# Designing a minibinder for a bacterial DUF433 protein

The target is a bacterial DUF433 domain-containing protein.

Target sequence: MGKLFSEGITRTPGVCGGKACIAGHRVRVLDIVSWHEHQGMTPDEIVWHIPTITLADAYAALAYYHDHIAEIQQEMRDEAELEKEVRRNNPSPQASDRPNSTC

Starting binder: SRLSRLLRLLDELERTAGGPDARRYAELMRAVRRTHSAYARALAEGSPIGTIFFARVAYRNALDDSDHAIEKALQ

All structures and binding outcomes here are computed predictions, and experiments might show something different.

## Helix 2 and the ends of helix 3

What happens when the starting binder takes the mutations L43->M/L63->F?

Predicted binding is much weaker, so the starting design remains the template, the best design so far on which each round builds. Binder L43, in helix 2, rests against target E83, V86 and R87, while binder L63, in helix 3, meets target L82. The mutant cannot be placed reliably on the target. This helical surface may fit leucine better than a longer or bulkier side chain, but the two effects cannot be separated.

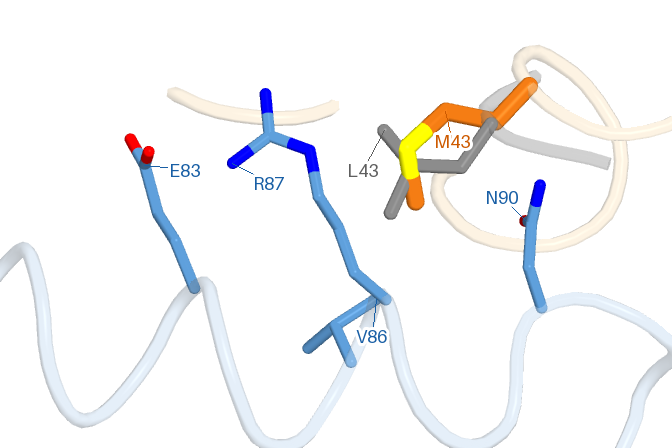
Binder mutation L43->M, with the old side chain in gray, the new one in orange, and target E83, V86, R87 and N90 in blue. The close-ups each come from a single predicted structure, whose polar contacts are dashed; the discussion ignores those that don't recur across predictions.

How does the binder fare with L43->W/A44->I, side by side in helix 2?

It underperforms in silico, and both mutations are dropped. W43 keeps leucine's contact with target R87 but loses E83 and V86. I44 settles against target N90, whereas alanine only grazed target S92 and A95. The new contact probably fails to make up for what the large ring gives away.

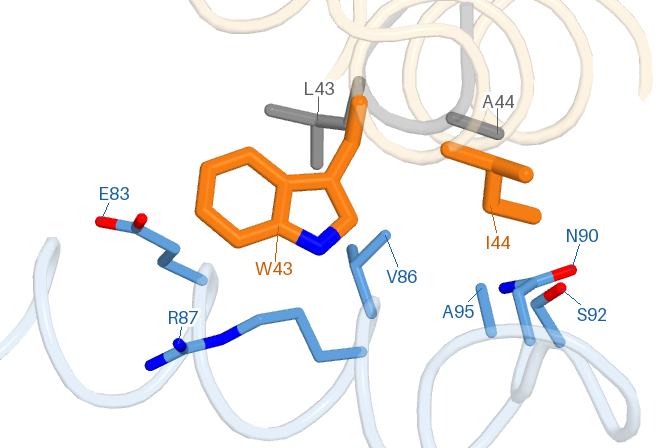
Binder mutations L43->W/A44->I beside target E83, V86, R87, N90, S92 and A95.

What does I49->P do at the start of binder helix 3?

Predicted affinity is about unchanged, and the template keeps I49. Isoleucine lies against target W35, Q39 and M41, while proline only brushes W35 and M41. The contacts do not explain why this costs so little, although proline is generally tolerated in the first turn of a helix.

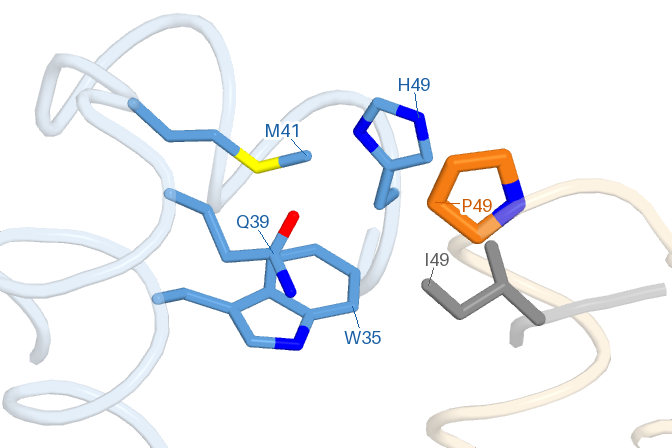
Binder mutation I49->P near target W35, Q39, M41 and H49.

Toward the other end of that helix, what comes of H68->Y?

The modelled interface improves, and Y68 enters the template. Histidine touches G14 in a target loop, and tyrosine covers both G14 and the adjacent P13. Proline rings and exposed glycine backbone generally make good surfaces for an aromatic ring, though the added contact is not necessarily the cause of the gain.

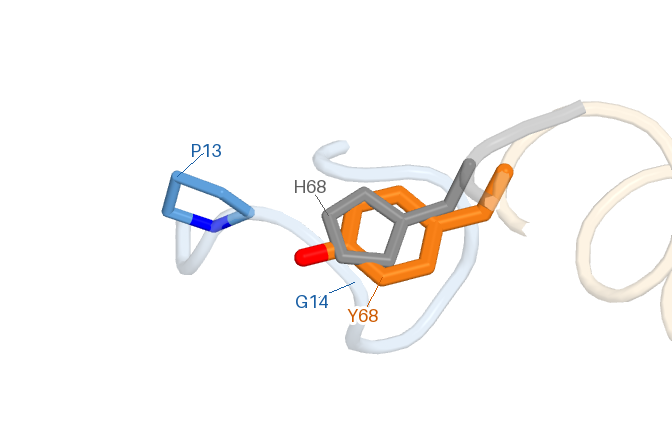
Binder mutation H68->Y beside target P13 and G14.

How does the template respond to A40->S/D64->A?

Predicted affinity falls sharply, and neither mutation is kept. Binder A40, in helix 2, sits against target N90, and binder D64, in helix 3, against target G17. With serine adding a polar group and alanine removing a charge, no dependable binding arrangement emerges. Losing an acid near the target's basic K19 and R28 is a plausible cause, but this round does not isolate it.

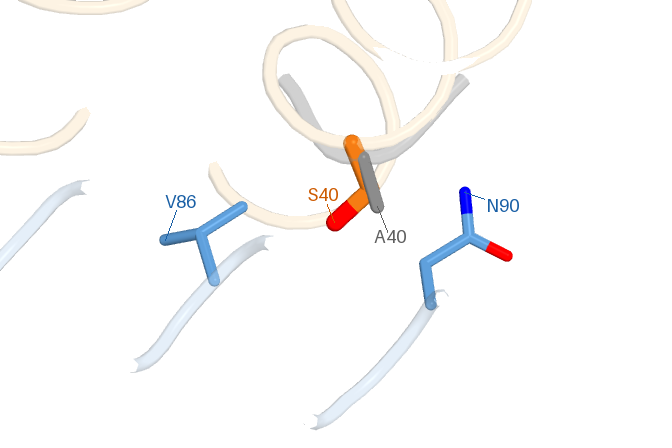
Binder mutation A40->S near target V86 and N90.

What is the effect of E27->V in binder helix 2?

Predicted binding holds roughly level, so E27 stays. Neither glutamate nor valine makes lasting contact with the target. Elsewhere, binder Y68 loses touch with target P13 at no evident cost, which suggests that this contact matters little by itself.

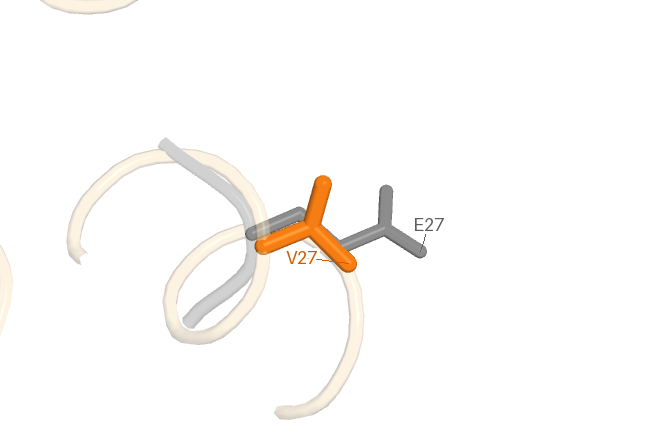
Binder mutation E27->V, with no target residue close enough to be drawn.

What follows from S1->M/I49->F, at the binder's N-terminus and the start of helix 3?

The pair outperforms the template in silico, and both mutations are carried forward. In the template, I49 rests only on target Q39, whereas F49 reaches target W35 as well. Binder S1 skims target N89, and M1 has no persistent partner. Contact between aromatic rings is the likelier source of the gain, but neither mutation is tested alone.

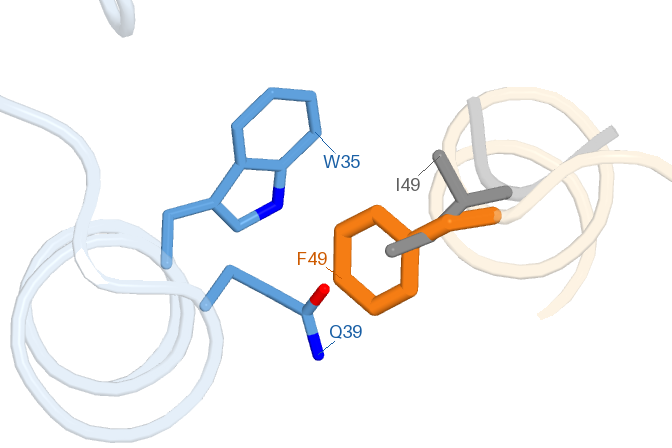
Binder mutation I49->F beside target W35 and Q39.

## The binding face of helix 3

What happens when D65->Q replaces a binder acid with an amide?

The modelled interface deteriorates severely, and D65 is retained. Aspartate forms a salt bridge with R26 in a target loop, while neutral glutamine finds no stable contact. Other contacts shift too: binder F49 trades target Q39 for I50, binder F53 gains target V27, and binder R60 stops leaning on target R28. The charge pair probably helps hold the whole helix in position.

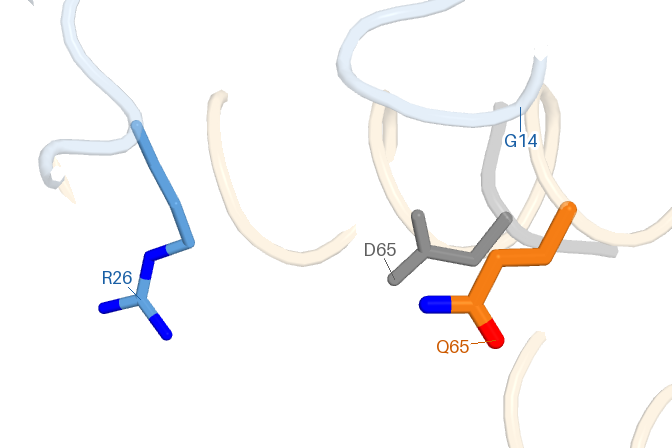
Binder mutation D65->Q near target G14 and R26.

How does Y59->W, an exchange of aromatic rings in the middle of the helix, turn out?

Predicted binding is far weaker, so the template keeps Y59. Both rings lie against target L82 and V86, but their neighbours fare differently. Binder L43 loses target E83 and V86, and binder L63 loses target L82. New hydrogen bonds, from binder Y39 to target E83 and from binder N61 to the backbone of target R26, do not compensate. The larger ring seems to wedge the leucines away from the target.

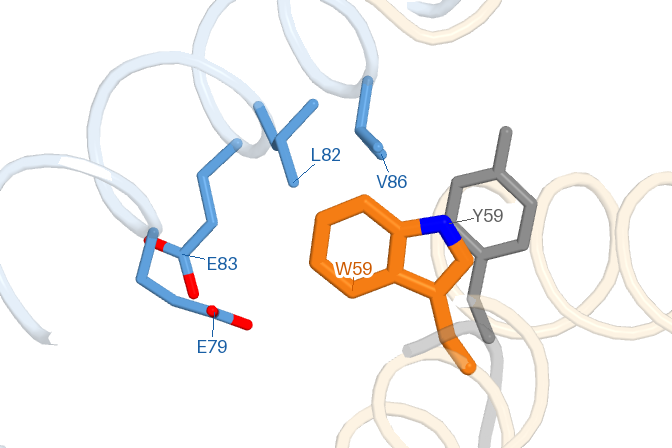
Binder mutation Y59->W among target E79, L82, E83 and V86.

What results from F49->Y/D64->V?

Predicted affinity falls, and the pair is set aside. Y49 meets target W35 and Q39 just as phenylalanine does. In this template, D64 touches target C16 and G17 and forms salt bridges with target K19 and R28, but valine keeps only G17. The lost charge pairing is the more likely cause, although the new hydroxyl on binder residue 49 may contribute.

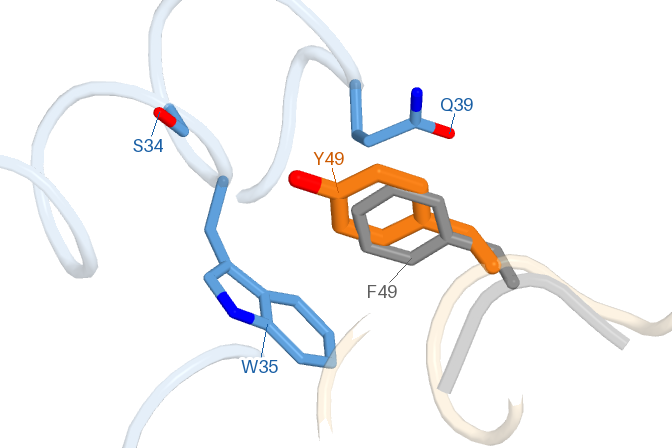
Binder mutation F49->Y beside target S34, W35 and Q39.

Where does F49->G/R56->L leave the design?

It underperforms in silico by a wide margin, and the template stands. With no side chain, G49 hardly reaches target W35 and loses Q39. L56 gives up arginine's salt bridge with target E79 and makes only glancing contact with E79 and L82. Binder R60 picks up a salt bridge with target D31, without rescuing the result. Either the missing ring or the missing charge could be responsible, or both.

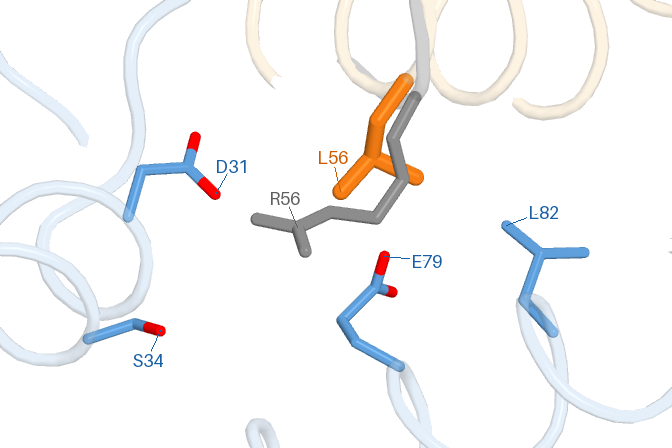
Binder mutation R56->L near target D31, S34, E79 and L82.

## The edges of the interface

What does Y68->T do opposite the target's P13 and G14?

The modelled interface is about as good as before, and Y68 remains in the template. Threonine keeps target G14 and lets go of P13. An aromatic ring therefore appears optional in this template, and contact with P13 does not fully explain tyrosine's earlier advantage over histidine.

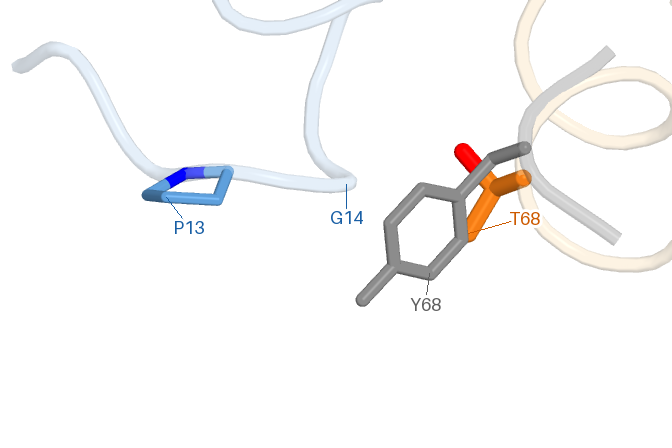
Binder mutation Y68->T beside target P13 and G14.

How does R41->G in binder helix 2 affect the prediction?

Predicted affinity scarcely moves, and the mutation is not adopted. Neither residue engages the target in a sustained way. Glycine tends to destabilize helices, but no such cost is apparent in this round.

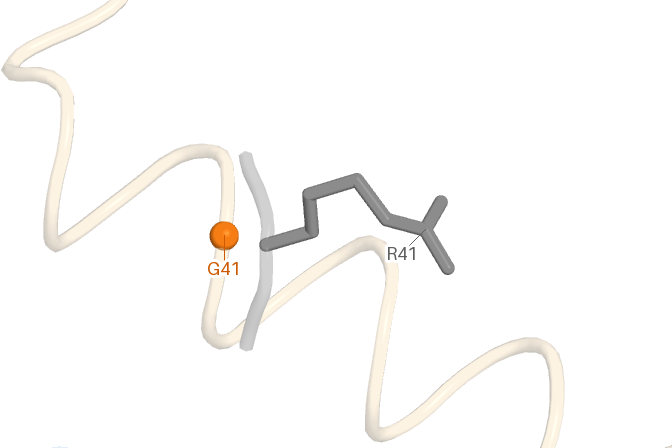
Binder mutation R41->G, with no target residue near enough to appear.

What comes of F54->Y/N61->Q, two conservative mutations in helix 3?

Predicted binding becomes much weaker, and both are discarded. F54 rests on target I50, whereas Y54 only skirts target H49, I50 and P51. Binder residue 61 touches target R26 as either amide. A hydroxyl may be unwelcome beside the nonpolar I50, or the longer amide may fit less well, but these modest contact changes do not readily explain so large a loss.

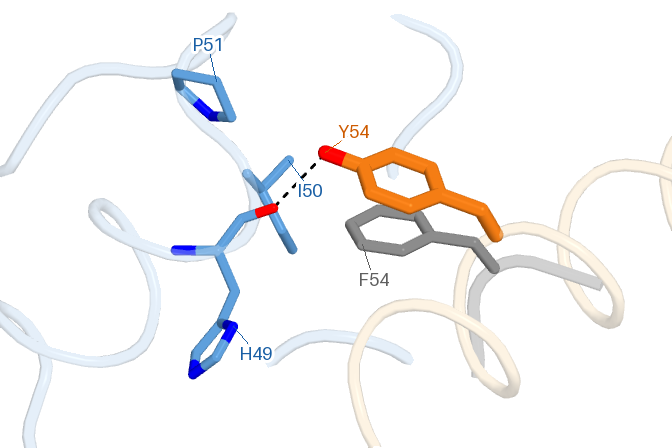
Binder mutation F54->Y near target H49, I50 and P51.

## The charged centre and helix 2

What happens with F53->V/R60->E, which shrinks one binder side chain and reverses the charge of another?

The modelled interface deteriorates greatly, leaving the template as it is. F53 nestles against target D31, W35 and I50. R60 lies along target R28 and L82 and forms a salt bridge with target E79, despite the nearby positive charges of target K19 and R28. The mutant's position on the target is too uncertain to read contacts from. Valine may leave a gap and glutamate may be repelled by E79, but their shares are unknown.

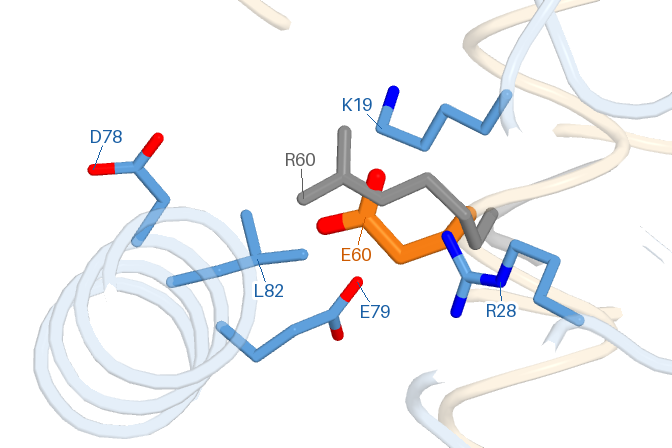
Binder mutation R60->E among target K19, R28, D78, E79 and L82.

And what of R60->K alone, which keeps the positive charge?

Predicted affinity falls steeply, so R60 stays. Lysine preserves the salt bridge with target E79, lies against target R28, E79 and L82, and is no longer close to target K19. Binder N61 also gains a hydrogen bond to the backbone of target R26. These contacts do not account for the drop. Arginine's longer reach and flat guanidinium group may supply a fit that charge alone cannot.

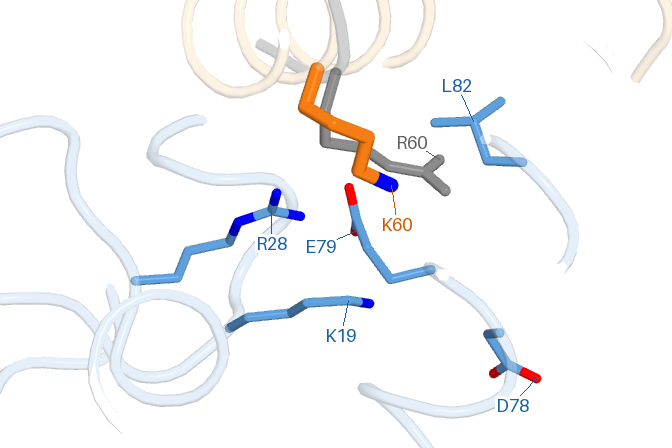
Binder mutation R60->K among target K19, R28, D78, E79 and L82.

What is the effect of V32->S in binder helix 2?

Predicted affinity rises sharply, and S32 joins the template. Neither valine nor serine has a steady partner on the target, and the only contact change is that binder R60 no longer presses against target R28. The smaller, polar residue might alter how the binder's helices sit together, but the contacts leave the gain unexplained.

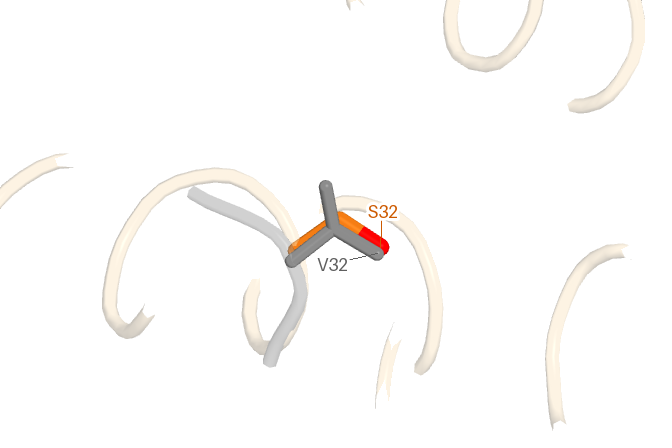
Binder mutation V32->S, with no target residue within drawing distance.

## The whole interface

The best design overall carries S1->M/V32->S/I49->F/H68->Y. It far outperforms the starting binder in silico, and its interface is predicted with confidence.

Final binder: MRLSRLLRLLDELERTAGGPDARRYAELMRASRRTHSAYARALAEGSPFGTIFFARVAYRNALDDSDYAIEKALQ

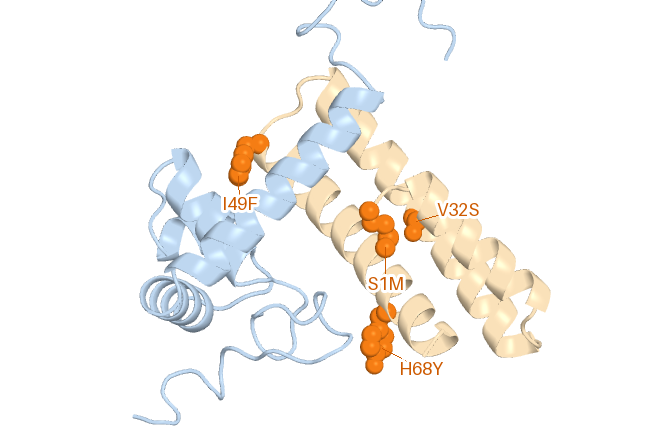
The final complex, with the target in pale blue, the binder in pale orange, and the side chains that differ from the start as orange spheres.

Along the target helix bearing L82, E83, V86 and R87, the predictions favor a snug, largely nonpolar surface made of binder Y39, L43, Y59 and L63, with A40 beside target N90. Extra bulk is best avoided here: tryptophan at binder position 59 keeps tyrosine's contacts while its neighbours lose theirs.

Around target W35, they favor phenylalanine at binder positions 49 and 53. In the final model, F49 meets target W35 and H38, and F53 meets target D31, W35 and I50. Support for both comes from paired mutations, as does the case for leaving binder F54 and N61 alone.

The predictions also favor matched charges: binder R56 opposite target D31 and E79, R60 opposite target E79, D64 opposite target K19 and R28, and D65 opposite target R26. Every round that removes or reverses one of these charges weakens predicted binding. Single mutations make the case most clearly for aspartate at 65 and arginine at 60, where even lysine is a poor substitute.

At the margins, binder position 68 favors tyrosine over histidine and also accepts threonine, while positions 27 and 41 tolerate the mutations tried. Position 32 makes no steady contact with the target, yet the predictions strongly favor serine over valine there.